# Side chain swaps in a minibinder for a bacterial ferredoxin-type protein

The target was a bacterial 4Fe-4S ferredoxin-type domain-containing protein, or possibly one domain of it.

Target sequence: MTDQNPKPDVSEEKPEKAEVKNEPKAKYQYDGKTPPLNIFLHWCKACNICIAFCPHKVLEPDRDGKPILVHPEKCTQCAMCWLHCPDFAITSNYK

The binder was an 88-residue miniprotein with this starting sequence: GPPPEEYEYKDDDFTLKLRKDGDNYILTVIDKNGNEEPFKLSKRYVDRVIKRQGMDSPEEFLKHLAIAAEDMGVEKFKDGLKEIFQNQ

Backbone model:
């Protein structure tokens, strides 16, 4: 009596949430204690690249041209400084 | 299980995709208008960065790139990529 309305076939259904990792990263917030970056000065060749690429001017040169964290509170953990460091002298404290 | 072939970070203003391709990673930057621009990143260089930073995976690397793109805006972010990876 109700044979005229075929039901949609849903015998196979893929989950809406795929296994693709699509997690937004939380904004970094400086805690006032742990510096956002570690700078290994004896590895540094004073090339000024990290200072030039920091979008918030977190870094300034010391008398030897090596970077100092002068505004650690402005660091966003954008990676541009350590990504560009040819001597790998900078590591992030954001994990 | 095998590692994922592609990592993706979606934002309202851009999408980043990172996949392995032989001796390279391919980072695809997609702006809010849907324009796609691929960047070839030396796998040797990126893997050294991942190891140096103590990251567990290329996904953590991609999350940091996403912070840069949010922070600088997509166009300046792409300019920065060209300066690193065009000089390799």
């Amino acid at each position: 009596m109700t044979d005229q309305n075929p039901k949609p076939d849903v015998s196979e259904e893929k989950p809406e949430k795929a296994e693709v990792k699509n997690e937004p990263k939380a904004k970094y917030q400086y805690d006032g204690k742990t510096p956002p970056l570690n700078i290994f000065l004896h590895w540094c060749k004073a090339c000024n690249i990290c200072i030039a690429f920091c979008p918030h001017k977190v870094l300034e040169p010391d008398r030897d041209g090596k970077p100092i964290l002068v505004h650690p509170e402005k660091c966003t953990q954008c990676a541009m400084c350590w990504l560009h460091c040819p001597d790998f002298a900078i590591t992030s404290n954001y994990k | 299980g095998p590692p994922p072939e592609e990592y993706e970070y979606k934002d309202d203003d851009f999408t980043l995709k990172l996949r392995k391709d032989g001796d390279n990673y391919i980072l695809t930057v997609i702006d809010k208008n849907g324009n796609e621009e691929p960047f070839k990143l030396s796998k040797r260089y990126v893997d050294r960065v991942i190891k140096r930073q103590g990251m567990d995976s290329p996904e953590e690397f991609l999350k940091h790139l996403a912070i840069a793109a949010e922070d600088m805006g997509v166009e300046k972010f792409k300019d920065g990529l060209k300066e690193i990876f065009q000089n390799q």

The site on the target centered on a hydrophobic patch formed by Met80, Trp82, Leu83 and Phe88, bordered by polar side chains and accessible backbone. The binder's first helix presented Tyr45, Arg52 and Gln53, all hydrogen bonded to that backbone. Its second helix contributed His64, Ala68 and Asp71, among others, and its third brought Ile84 against the target's Leu83 and His84.

All structures and effects on binding were computed with a model, not measured. Each design carried one or more swaps in the binder and was compared with its parent, the best design up to that point.

## Design 1: tyrosine in place of Lys63

This swap was predicted to be tolerated, leaving binding about the same. Lys63 had rested against the target's Lys25, and the tyrosine also reached target residues Pro24 and Tyr94. The broader contact brought no computed advantage, so the starting design remained the parent.

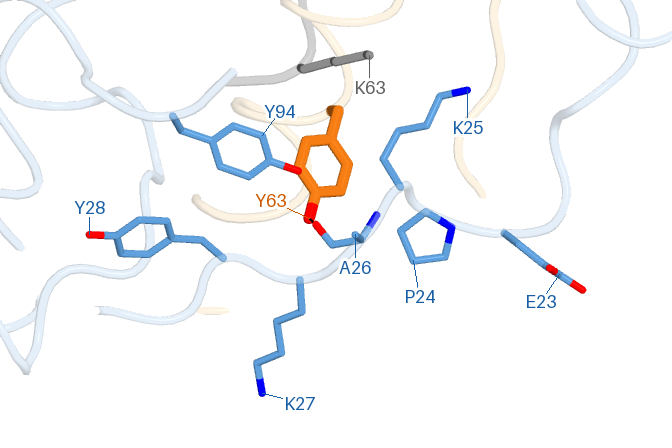
Tyrosine in place of Lys63 near target Pro24, Lys25 and Tyr94, with the old side chain gray, the new one orange and target residues blue. The close-ups each come from a single predicted structure, whose polar contacts are dashed; the text follows the consensus of the predictions, so the two can differ.

## Design 2: phenylalanine in place of Tyr45, arginine in place of Glu59, tryptophan in place of Phe61, lysine in place of Glu70

The combination was disfavored by the calculation and set aside. No reliable bound arrangement emerged, leaving only the parent's contacts as clues. Phenylalanine lacked the hydroxyl of Tyr45, which had bonded to the backbone of target Leu83, and lysine reversed a charge that had paired with target Lys27. Either could have hurt, as could the larger ring at binder position 61.

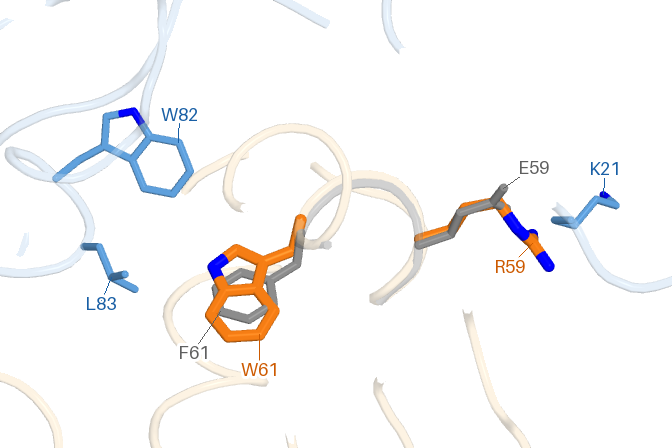
Arginine in place of Glu59 and tryptophan in place of Phe61, overlaid on the parent's pose near target Lys21, Trp82 and Leu83.

## Design 3: isoleucine in place of Glu8, arginine in place of Lys10, arginine in place of His64

Together these swaps were predicted to improve binding, and the design became the parent. Glu8 and Lys10 had only grazed the target's N-terminal segment. Ile8 now formed backbone hydrogen bonds with target Ala18 and Val20, as paired strands do, while Arg10 made a salt bridge with target Glu19. Isoleucine's preference for strands may have encouraged this pairing.

At the central patch, Arg64 kept the histidine's contacts with target Gln77 and Trp82 and reached target Ser92 and Tyr94. The gain could not be assigned to any one swap.

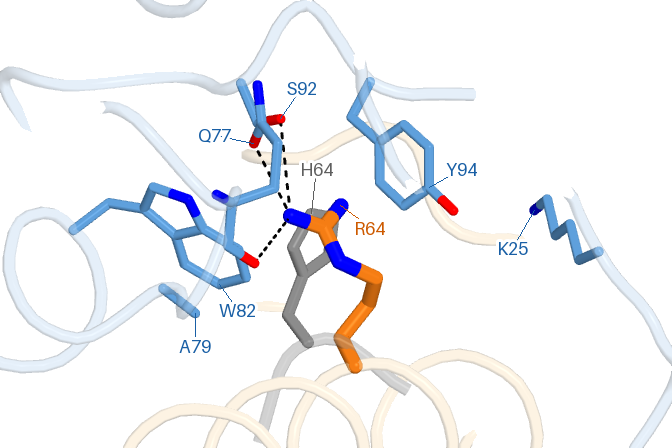
Arginine in place of His64, with target Gln77, Trp82, Ser92 and Tyr94.

## Design 4: glutamine in place of Ala68

Glutamine here was predicted to be severely damaging and was not kept. Alanine's methyl group had sat against target Cys78, whereas the new design could not be placed with confidence. The longer, polar side chain probably lacked room where the helix approached the target.

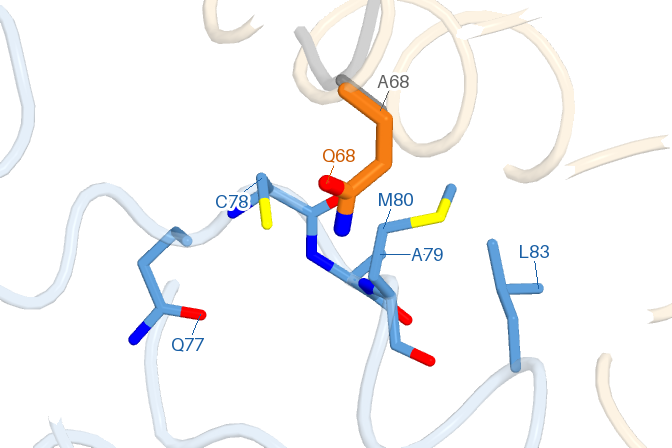
Glutamine in place of Ala68, overlaid on the parent's pose near target Cys78, Ala79 and Met80.

## Design 5: glutamine in place of Tyr45

The swap was expected to reduce affinity sharply, so the parent stood. Tyrosine had hydrogen bonded to the backbone of target Leu83, but glutamine only brushed that residue and target Phe88. A polar group alone was apparently insufficient without the reach and rigidity of the ring.

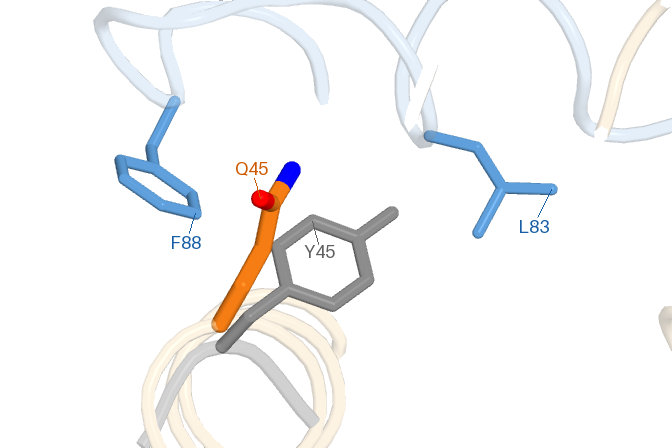
Glutamine in place of Tyr45, beside target Leu83 and Phe88.

## Design 6: arginine in place of Lys63, phenylalanine in place of Ala68, phenylalanine in place of Ile84

This set was computed to be highly unfavorable and was dropped. It gave no dependable model of the complex. Crowding at binder position 68 would fit the earlier glutamine result, although replacing Ile84 might also have disturbed packing against target Leu83 and His84.

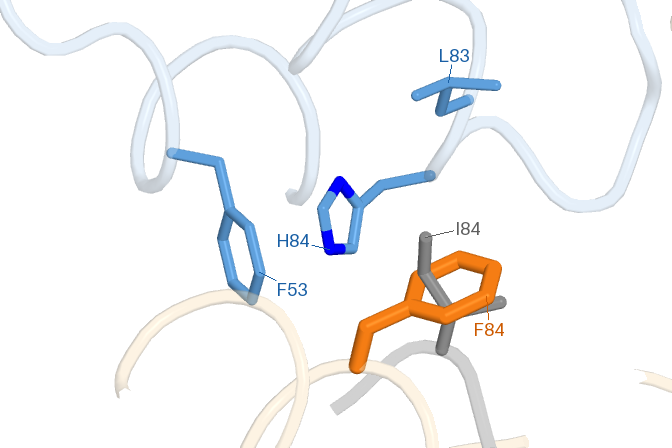
Phenylalanine in place of Ile84, with target Phe53, Leu83 and His84.

## Design 7: lysine in place of Glu5

The charge reversal was computed to be neutral, and the parent was retained. Glu5 had bonded to target Glu16 backbone to backbone, while lysine made only glancing contact. A positive charge near a negative one did not produce a salt bridge here.

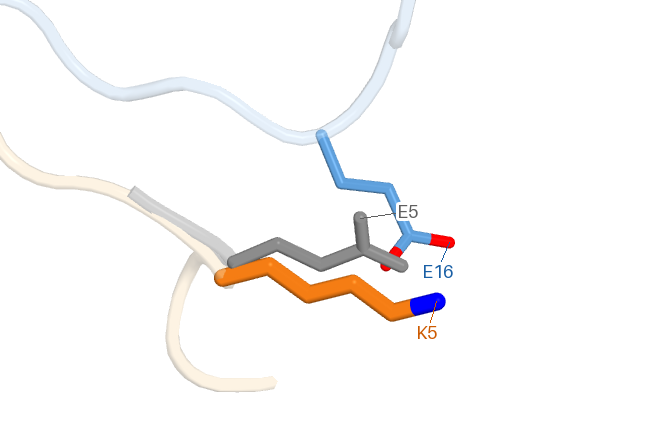
Lysine in place of Glu5, beside target Glu16.

## Design 8: serine in place of Pro3, tyrosine in place of Pro4, phenylalanine in place of Met55, glycine in place of Ala68

The calculation favored this design, and all four swaps were carried forward. Tyr4 lay along target Pro15, Lys17 and Ala18, whereas proline had covered Glu16 through Ala18. Ser3 only skimmed target Pro15. Phe55 took over methionine's packing against target Trp82, and Gly68 retained little of alanine's contact with target Cys78. Added aromatic surface or relief of crowding could have helped, but their effects were not separated.

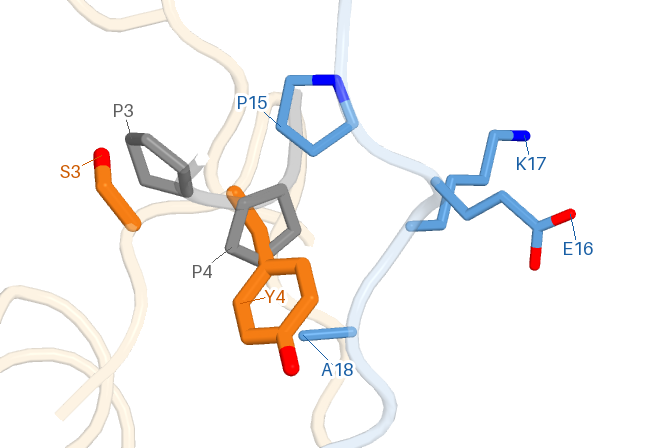
Tyrosine in place of Pro4 and serine in place of Pro3, along target Pro15 to Ala18.

## Design 9: aspartate in place of Ser3, lysine in place of Glu59, alanine in place of Gly68

These swaps were predicted to impair binding and were discarded. Asp3 lost serine's faint touch on target Pro15, Lys59 met target Val20 as glutamate had, and Ala68 regained contact with target Cys78. The result was compatible with a preference for glycine at position 68, but these small contact changes did not explain it.

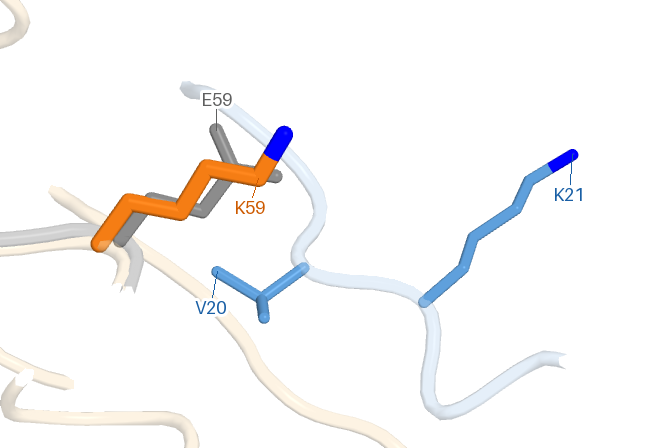
Lysine in place of Glu59, near target Val20 and Lys21.

## Design 10: lysine in place of Arg52, methionine in place of Arg64, asparagine in place of Asp71

The trio was strongly disfavored by the calculation, leaving the parent unchanged. Lys52 lost arginine's hydrogen bond to the backbone of target Phe88 and its packing against target Phe40 and Thr91. Met64 still lay against target Trp82 and Tyr94 but gave up the bonds to target Gln77 and Ser92. Asn71 no longer engaged target His56. Similar size or charge seemed a poor substitute for well-placed hydrogen bonds.

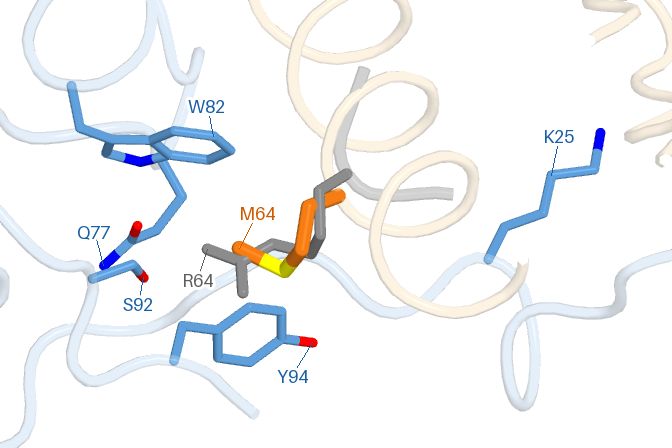
Methionine in place of Arg64, with target Gln77, Trp82, Ser92 and Tyr94.

## Design 11: methionine in place of Glu59

This single swap was expected to enhance affinity, and it gave the new parent. Glutamate had packed only against target Val20, while methionine spanned target Ala18, Glu19 and Val20. Nearby, the binder's Arg10 gained a backbone hydrogen bond with target Val20. A flexible, nonpolar chain plausibly covered the target strand better, while removing a negative charge near its Glu19.

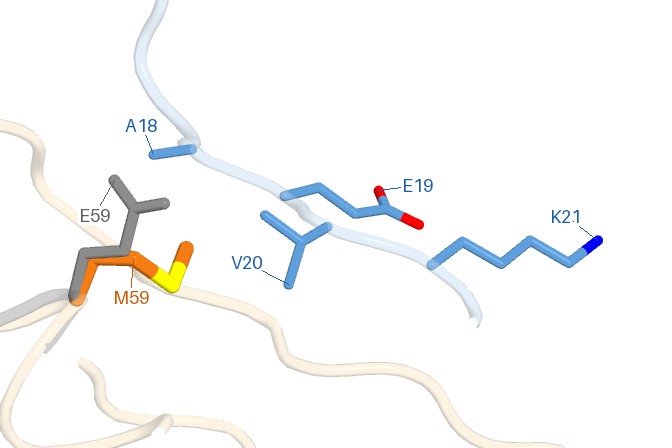
Methionine in place of Glu59, beside target Ala18 to Lys21.

## Design 12: asparagine in place of Tyr7

Asparagine was computed to be unfavorable and was not adopted. Tyr7 had leaned on target Ala18, but its replacement found no lasting partner. The binder's Tyr4 also lost its packing along target Glu16 to Ala18, suggesting that the ring at position 7 helped position the binder's N-terminus.

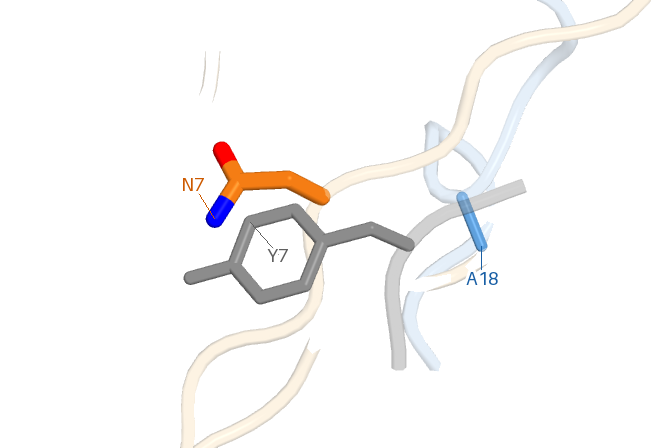
Asparagine in place of Tyr7, near target Ala18.

## Design 13: glutamate in place of Ile8, arginine in place of Gln53, methionine in place of Arg64, isoleucine in place of Glu83

This design was predicted to impair binding greatly and went no further. Its placement on the target was uncertain. Judging from the parent, Glu8 might have repelled target Glu19, and arginine might not have fitted where Gln53 bonded to the backbone of target Ile90 and Ser92. Met64 again lacked arginine's hydrogen bond donors.

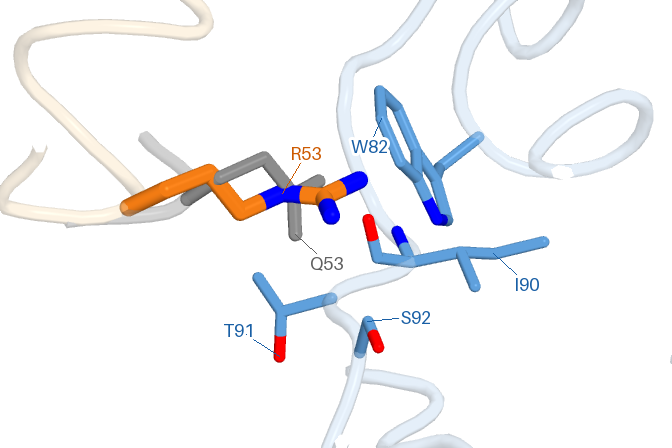
Arginine in place of Gln53, overlaid on the parent's pose near target Trp82 and Ile90 to Ser92.

## Design 14: phenylalanine in place of Tyr9, tryptophan in place of Arg10, isoleucine in place of Tyr45, isoleucine in place of Met59

Reduced affinity was expected from this combination, so the parent stayed. Phe9 lost tyrosine's hydrogen bond to target Lys25. Trp10 preserved the backbone pairing but not the salt bridge to target Glu19. Ile45 touched target Phe88 without bonding to Leu83, and Ile59 reached only target Val20. Any of these losses could have contributed.

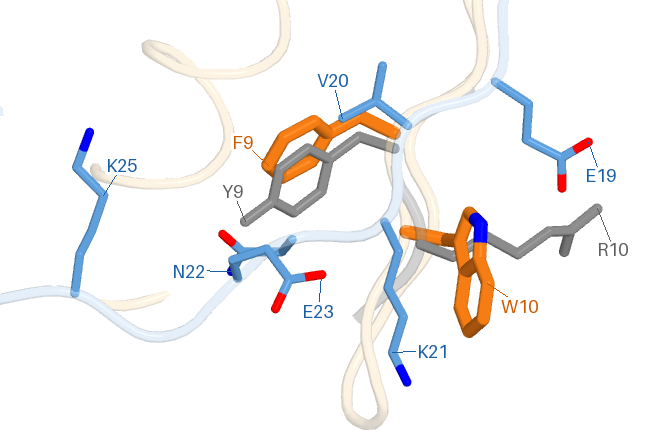
Tryptophan in place of Arg10 and phenylalanine in place of Tyr9, with target Glu19 to Glu23 and Lys25.

## Design 15: proline in place of Tyr4

Restoring proline was predicted to be tolerated, with no clear change, and the parent kept its tyrosine. Proline held on to target Lys17 and Ala18 but not Pro15 or Glu16. This suggested that Tyr4 had not been the main source of the gain in design 8.

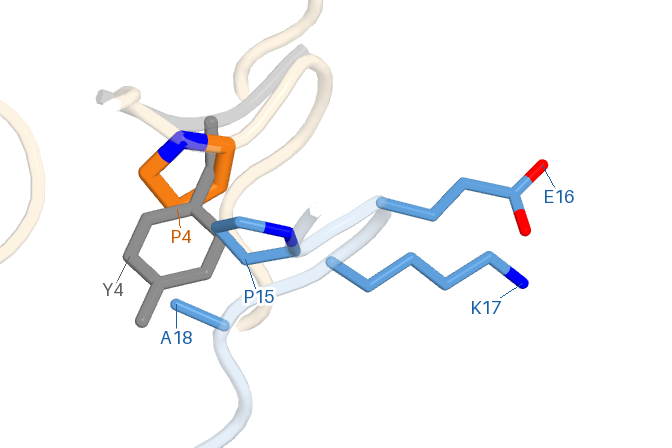
Proline in place of Tyr4, along target Pro15 to Ala18.

## Design 16: aspartate in place of Tyr4, glutamate in place of Ile8, phenylalanine in place of Tyr45, arginine in place of Gln53

These swaps were computed to be very unfavorable and were rejected. With no trustworthy complex to inspect, the cause remained open. The new acidic residues may have been repelled by target Glu16 and Glu19, while the other swaps put hydrogen bonds to the target backbone at risk.

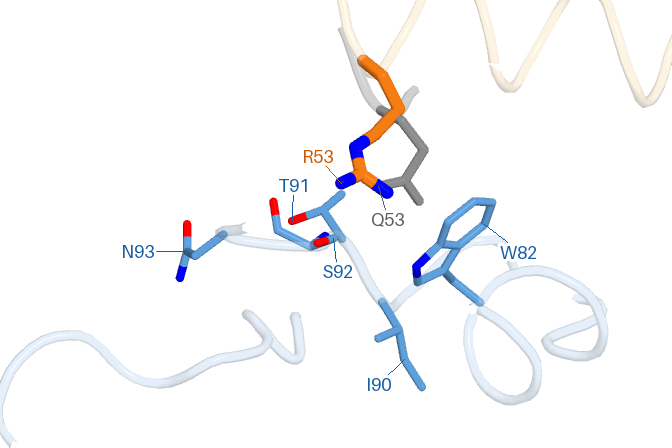
Arginine in place of Gln53, overlaid on the parent's pose near target Trp82 and Ile90 to Asn93.

## The best design

Design 11 was the best overall, strongly favored over the start by the calculation and with a confidently predicted interface. It carried Ile8, Arg10 and Arg64 from design 3, Ser3, Tyr4, Phe55 and Gly68 from design 8, and its own Met59.

Final sequence: GPSYEEYIYRDDDFTLKLRKDGDNYILTVIDKNGNEEPFKLSKRYVDRVIKRQGFDSPMEFLKRLAIGAEDMGVEKFKDGLKEIFQNQ

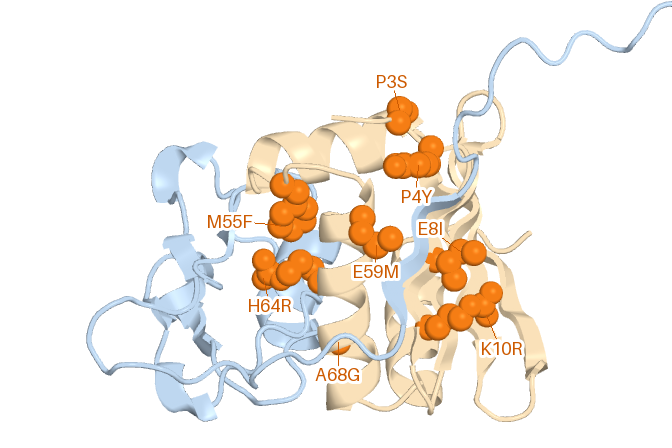
The final complex, with the target pale blue, the binder pale orange and side chains that differ from the start as orange spheres.

## What this target wanted from a binder

The predictions favored a binder that engaged two regions. At the hydrophobic patch, they favored side chains that both packed and hydrogen bonded: the binder's Tyr45, Arg52, Gln53, Arg64 and Asp71. Of these, only Tyr45 was tested alone. Nonpolar Phe55 and Ile84 added packing, and position 68 was best kept very small.

Along the target's N-terminal segment, the predictions favored a paired strand, with an aromatic residue at binder position 7, a strand-forming one at 8 and arginine at 10, supported by methionine at 59. Binder positions 4, 5 and 63 each tolerated a single swap.

The calculation disfavored designs that added bulk at binder position 68, removed the tyrosine at 7 or 45, put glutamate at 8 together with arginine at 53, or traded hydrogen bonds and salt bridges for packing alone.